# Mutating a minibinder against ferrous iron transport protein A

The starting design was a 74-residue minibinder with a long N-terminal loop followed by three helices. Its loop ran alongside a strand of the target, ferrous iron transport protein A from Acetobacteraceae, while helices 1 and 3 covered neighboring strands and a loop. All structures and binding outcomes described here were computed, and none was measured experimentally.

Target sequence: MRLTQLSVASHSVIDHIEPLGPDDVIARRLGELGFVPGEPVRMIAHGPLGGDPVAVEIGFTRFALRQAEADRVILRSDPGERLAAE

Starting binder sequence: NPSAGATEQLDPDDKDPAYWAFFYIIRAELARRAGDRRLYRRSRRRAESYLRKIRREQPEDYEAWLAYFNGHLN

Computed backbone of the complex, before any changes:
Amino acid sequence: MRLTQLSVASHSVIDHIEPLGPDDVIARRLGELGFVPGEPVRMIAHGPLGGDPVAVEIGFTRFALRQAEADRVILRSDPGERLAAE
Amino acid sequence: NPSAGATEQLDPDDKDPAYWAFFYIIRAELARRAGDRRLYRRSRRRAESYLRKIRREQPEDYEAWLAYFNGHLN
């Protein structure tokens, strides 16, 4: 699941950053700002035109991201999906 | 925790007025919730400035952004 798919007020955990290509400056910058594996993230707001931009919270900091920037952020699987391994 | 209204952005040199309208609308809303009246007033004024720029440069989007502004701040 991508960060852009997270509904307002929902929270999840970052799994990894998926670069759009080699030497992706945006992907590197996201990691530097705290978008790292295991980091909790919460959706604060979606913009009015196609849900762009989005506002998200990591720790005590809120970030305004464009859809393309947020699309690089991959969230961990739904707990129900993992529990299907019975 | 003392910066409950704090908002940051990935690219401070972004030129899109819609991005900045969004940024300042959300900052103003969070500032109001935190009781930070000075940050609220400054952020609201900046959001209004970017709404005027949207009206000039992206008129097809203006009504959506105005409604968004009013829904969050009024």

In the binder's loop, E8 formed backbone hydrogen bonds with target R62 and A64, L10 lay on a largely hydrophobic patch, and D14 and D16 formed salt bridges with target R66. Helix 1 presented Y19, F22, I26 and L30 to the target's strands. Helix 3 placed D61, A64, W65 and Y68 around target P48 and L49.

## F to V at position 23

Changing F to V at position 23 was favored by the calculation. Both side chains, in helix 1, only grazed target A64, so direct contact did not explain the gain. Farther away, binder P2 came to rest on target F60, and binder T7 on target F63. This mutant became the current lead.

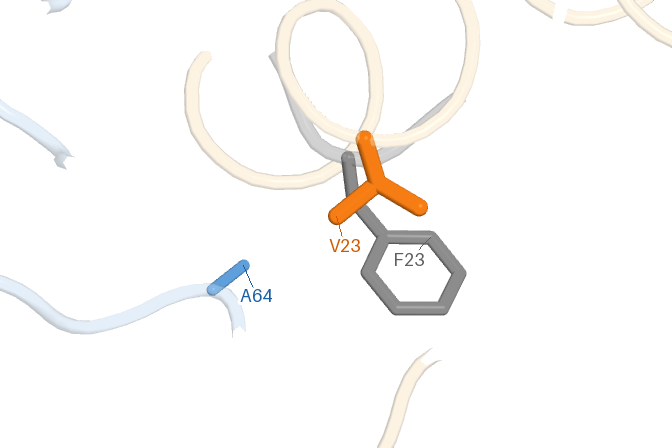
F to V at binder position 23 near target A64, with the old side chain gray, the new one orange and the target blue. Dashes in these pictures mark polar contacts in a single prediction; the text goes by what most predictions agree on, which may be fewer bonds.

## F to I at position 22 and A to G at position 64

Combining F to I at position 22 with A to G at position 64 gave a mutant far inferior by the score. In helix 1, F22 had spanned target A45, G47, P53, V54, A55 and A64, whereas the shorter isoleucine reached only P53 and V54. In helix 3, glycine gave up the contact with target L49. Either loss could have mattered, and neither mutation was kept.

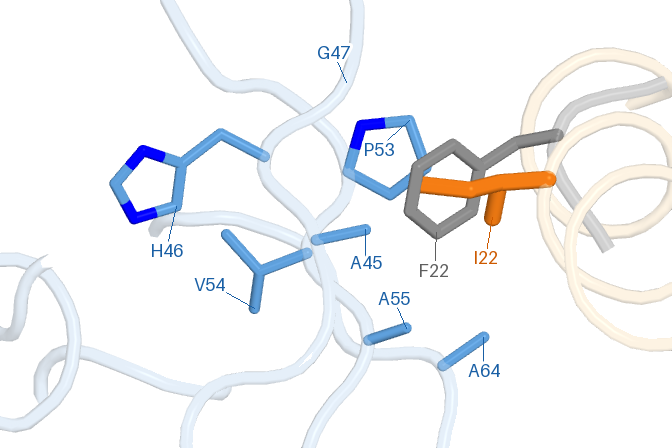
F to I at binder position 22, with target residues including A45, P53 and V54.

## F to Y at position 22

The mutation F to Y at position 22 was predicted to destabilize the complex greatly and was discarded. Tyrosine preserved most of the ring's packing and added hydrogen bonds to the target backbone at A45, P53 and A55. However, binder P2 and A64 lost their contacts. Accommodating and desolvating a hydroxyl in this snug site may have cost more than the hydrogen bonds returned.

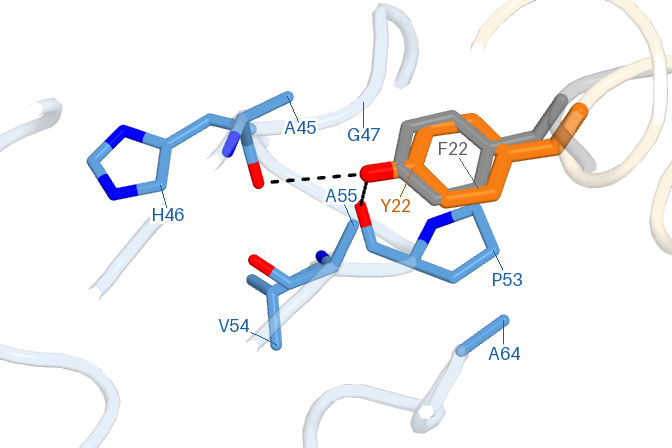
F to Y at binder position 22, with target residues including A45, P53 and A55.

## F to R at position 22

The calculation strongly disfavored F to R at position 22. The mutant could not be placed reliably on the target, so its contacts were unknown. A charged side chain was plausibly a poor match for the small, nonpolar residues that had surrounded the ring. The current lead kept F22.

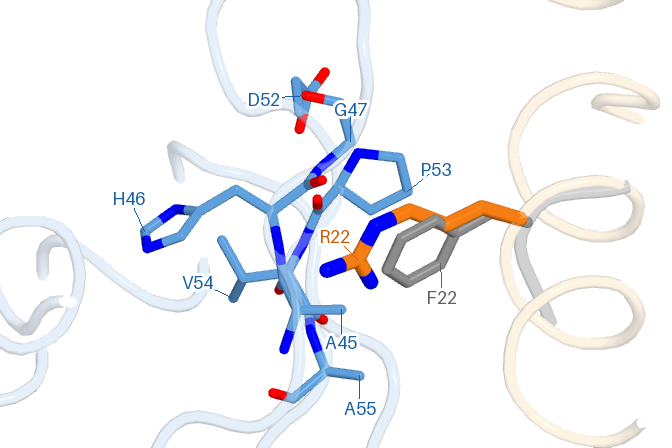
F to R at binder position 22, with the mutant laid onto the earlier pose near target A45, D52 and P53.

## L to I at positions 10 and 30

Replacing L with I at both positions 10 and 30 left the score about level. In the loop, I10 still touched target R29, L30 and E69, exchanging L33 for L65. In helix 1, I30 leaned on target R62 as leucine had, and binder S3 gained a backbone hydrogen bond to that arginine. The isomers appeared to do similar work, and the current lead stood.

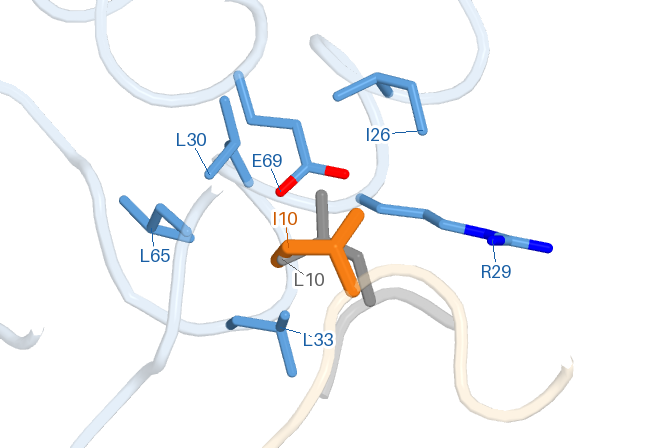
L to I at binder position 10, with target residues including R29, L30, L33 and L65.

## P to N at position 2

The calculation was essentially indifferent to P to N at position 2. Proline had rested on target F60, while asparagine found no lasting partner, suggesting that this contact near the chain's end contributed little. The mutation was not retained.

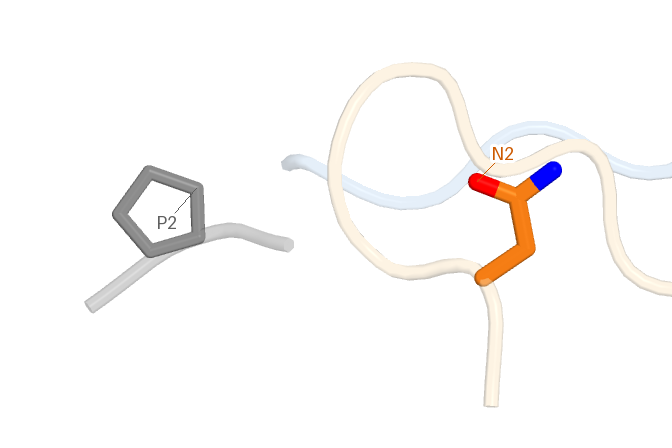
P to N at binder position 2, with the old binder laid onto the new pose and no target residue close enough to draw.

## D to I at position 14

A mutant with D to I at position 14 was superior by the score. This loop position traded a salt bridge with target R66 for packing against the same residue, while binder D11 took up a salt bridge with it. Arginine offers a hydrocarbon stem as well as a charged tip, and the new arrangement may have used both. Binder P2 left target F60. I14 joined V23 in the current lead.

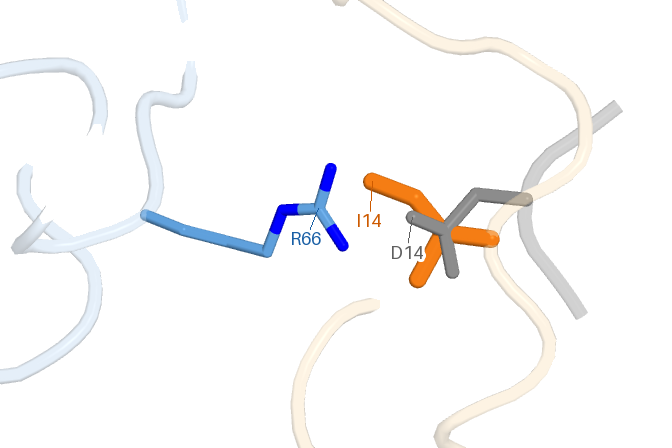
D to I at binder position 14, beside target R66.

## E to V at position 8

Changing E to V at position 8 made no appreciable difference to predicted stability. Valine kept the hydrogen bonds with target R62 and A64 and the contact with F63, and binder P2 returned to target F60. Those hydrogen bonds joined backbone to backbone, which probably explained the tolerance for a different side chain. The current lead was unchanged.

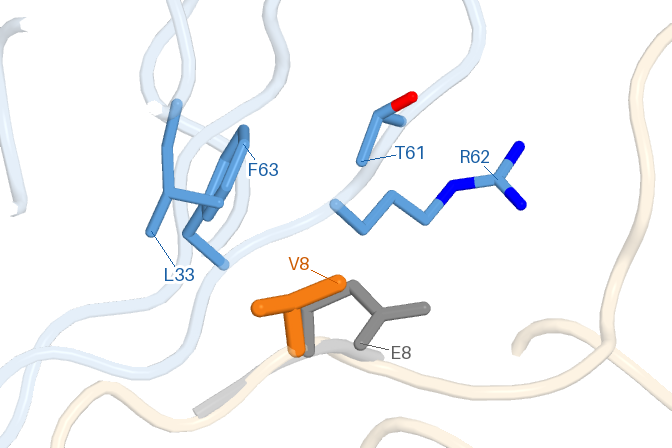
E to V at binder position 8, with target L33, T61, R62 and F63.

## Q to V at position 9 and L to K at position 10

Together, Q to V at position 9 and L to K at position 10 were disfavored by the calculation. Q9 had only brushed target A64, and valine made no consistent contact. L10 had made a backbone hydrogen bond to target R29 and touched L30, L33, L65 and E69, of which lysine retained only L33. Binder D11 and I14 also lost target R66. The loop seemed broadly disturbed, although neither mutation could be blamed individually. Both were dropped.

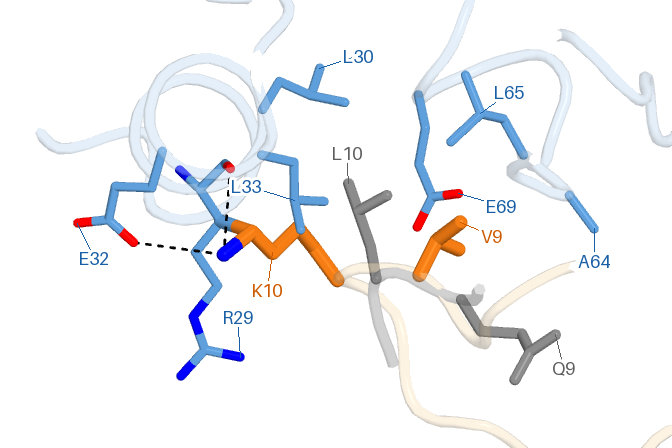
Q to V at binder position 9 and L to K at position 10, with target residues including R29, L33, A64 and L65.

## L to F at position 39

The mutant carrying L to F at position 39 scored about the same as the current lead. Neither side chain at this helix 2 position engaged the target steadily, and the loss of binder T7's contact with target A64 had no evident cost. Leucine stayed.

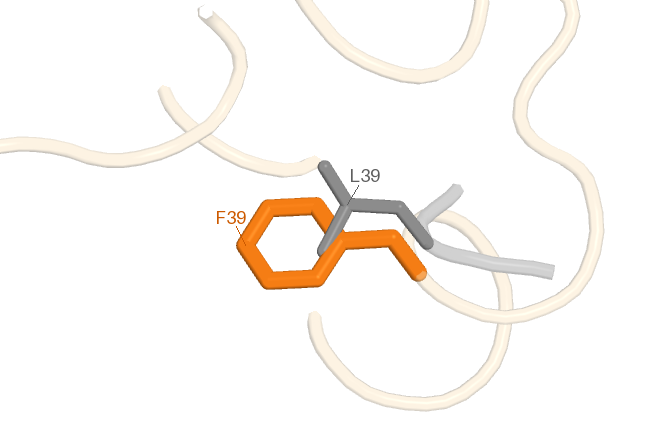
L to F at binder position 39, with no target residue near enough to draw.

## E to Y at position 8 and F to V at position 22

Pairing E to Y at position 8 with F to V at position 22 was predicted to be severely destabilizing. No dependable binding arrangement emerged, so new contacts could not be assessed. Earlier mutants cast suspicion on the loss of the F22 ring, but the tyrosine may also have contributed. The pair was rejected.

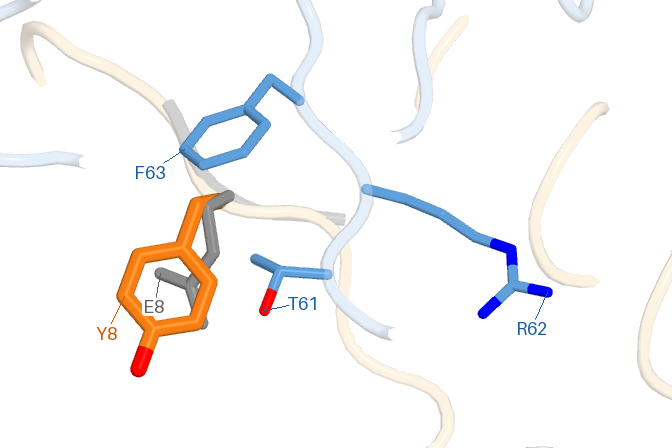
E to Y at binder position 8, with target T61, R62 and F63.

## E to V at position 8 and L to A at position 10

The combination of E to V at position 8 and L to A at position 10 was predicted to stabilize the complex. Alanine abandoned leucine's hydrophobic patch, and the loop shifted along the target strand. V8 now lay against target R62, F63 and A64, while binder Q9 took over the backbone pairing with R62 and touched T61 and F63. Binder T7 lost target A64, and binder D11 lost its salt bridge.

Because valine alone had been neutral in the same background, the gain appeared to require A10, by itself or together with V8. Removing the leucine may have freed the loop to settle differently. Both mutations entered the current lead.

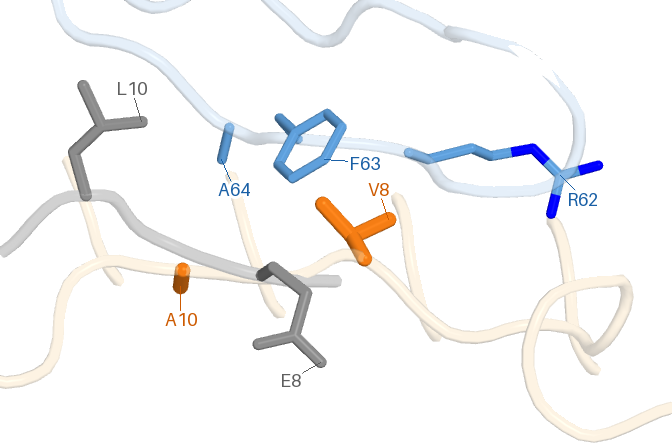
E to V at binder position 8 and L to A at position 10 near target R62, F63 and A64, with the old binder laid onto the new pose.

## D to G at position 11

By the score, D to G at position 11 was far inferior. Aspartate had sat near the like charge of target E69, and glycine removed that repulsion while only skimming target I26 and E69. Binder A4 gained a backbone hydrogen bond to target R62, and binder Q9 lost target T61. These contacts did not explain so large a penalty, though glycine may have made the loop too flexible. D11 remained.

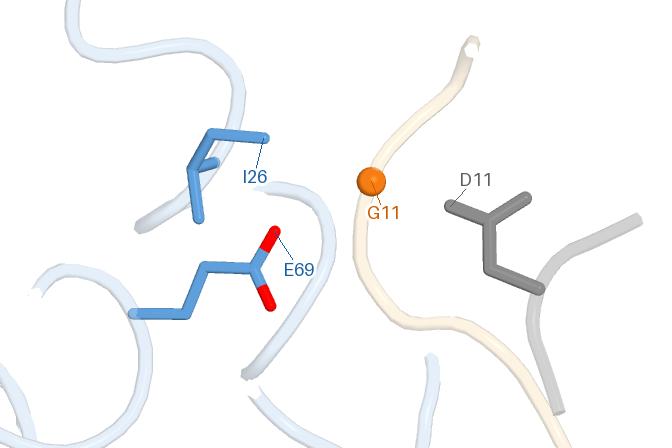
D to G at binder position 11 near target I26 and E69, with the old binder laid onto the new pose.

## F to M at position 22 and Y to Q at position 68

The calculation disfavored F to M at position 22 combined with Y to Q at position 68. Methionine touched only target A45 and P53. In helix 3, glutamine preserved the hydrogen bond to the backbone of target H46 and the contact with P48, but no longer lay against H46 and G47. Smaller contacts shifted elsewhere. Reduced coverage at either former aromatic position could have accounted for the result, and neither mutation was adopted.

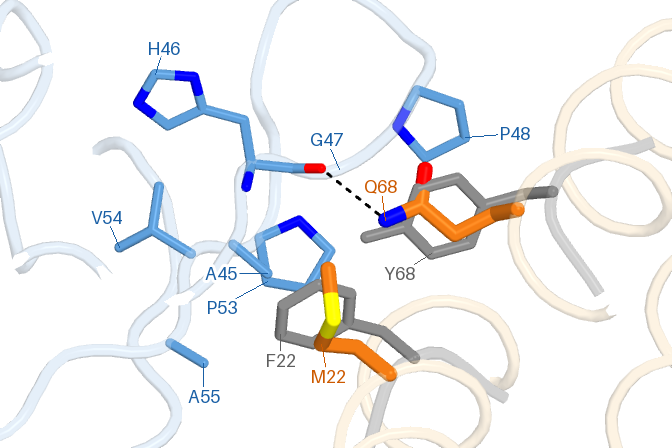
F to M at binder position 22 and Y to Q at position 68, with target residues including A45, H46, P48 and P53.

## F to I at position 22

On its own, F to I at position 22 was predicted to destabilize the complex greatly. Isoleucine reached only target P53, and binder Y19 lost its contact with that proline. New contacts from binder Y19 to target L65 and from binder A64 to target P48 did not compensate. Hydrophobicity alone was apparently insufficient without the reach of a flat ring, and the current lead stood.

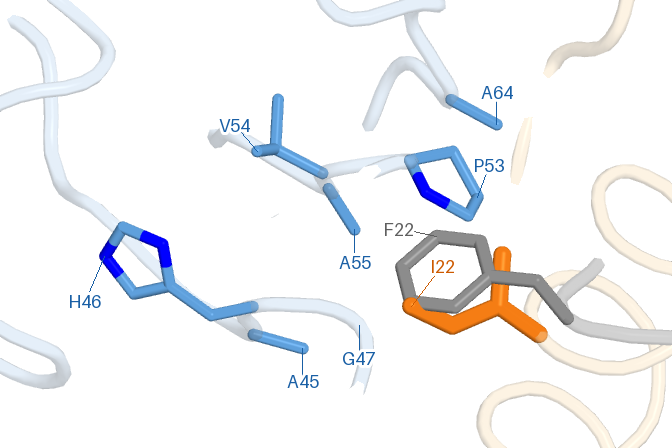
F to I at binder position 22, with target residues including A45, G47, P53 and A64.

## Y to K at position 19

The mutation Y to K at position 19 was heavily disfavored by the calculation. From helix 1, tyrosine had contacted target P53, A64 and R66 and hydrogen bonded to the backbone of A64. Lysine lost P53 and the hydrogen bond, and binder V8, I14 and A64 also lost contacts. New salt bridges, from K19 to target E69 and from binder D16 to target R66, seemed a poor substitute for the ring and its hydroxyl. Y19 was kept.

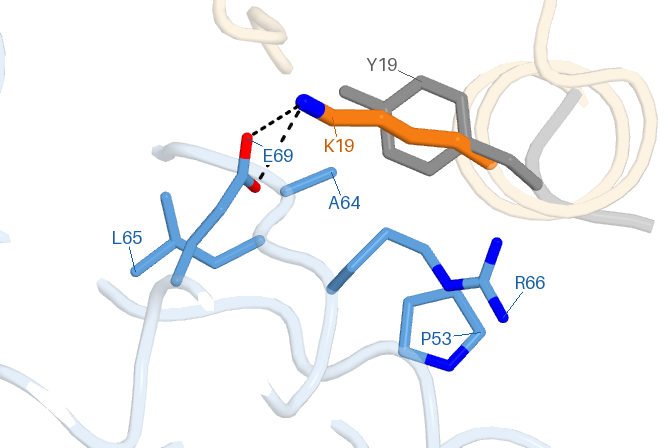
Y to K at binder position 19, with target P53, A64, L65, R66 and E69.

## A to H at position 64 and W to I at position 65

Introducing A to H at position 64 and W to I at position 65 was roughly neutral in the calculation. Alanine had rested on target L49, whereas histidine only brushed P48 and L49. Isoleucine kept tryptophan's contact with target P48 and exchanged P53 for L49, while binder F22 also reached P48. This stretch of helix 3 appeared able to cover the target loop in more than one way. The pair was not carried forward.

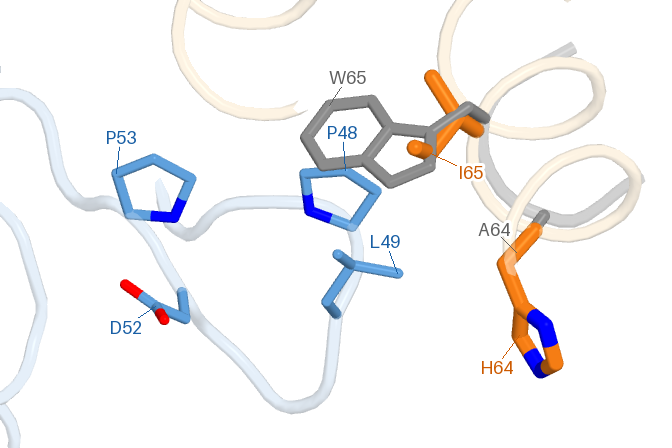
A to H at binder position 64 and W to I at position 65, with target P48, L49, D52 and P53.

## The final design

The best design carried E to V at position 8, L to A at position 10, D to I at position 14 and F to V at position 23. It was far superior to the start by the score, and its interface was predicted with confidence.

Final binder sequence: NPSAGATVQADPDIKDPAYWAFVYIIRAELARRAGDRRLYRRSRRRAESYLRKIRREQPEDYEAWLAYFNGHLN

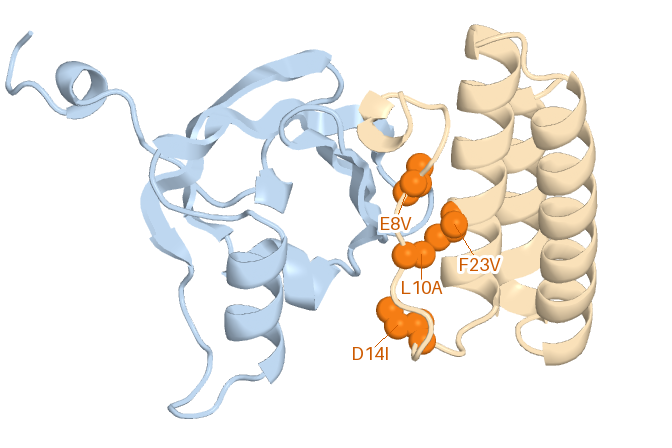
The final complex, with the target pale blue, the binder pale orange and side chains that differ from the start as orange spheres.

## What the predictions favored

The clearest preference was for phenylalanine at binder position 22, spread over target A45, G47, P53, V54, A55 and A64. Every mutant with an aliphatic, charged or hydroxylated replacement fared worse. At position 19, tyrosine, which combined packing with a hydrogen bond to the target backbone, was much preferred to lysine. Binder Y68 made similar interactions around target H46, although it was never tested alone. Binder I26 and L30 added nonpolar contacts, and positions 64 and 65 tolerated a joint change.

In the binder's loop, the predictions favored valine at position 8 together with a small alanine at 10, backbone pairing from Q9 to target R62 and A64, and a nonpolar isoleucine at 14 against target R66. At the interface edge, valine was preferred to phenylalanine at binder position 23. The predictions argued against glycine at position 11, and against altering the aromatic residues at 19 and 22 in exchange for extra hydrogen bonds or salt bridges.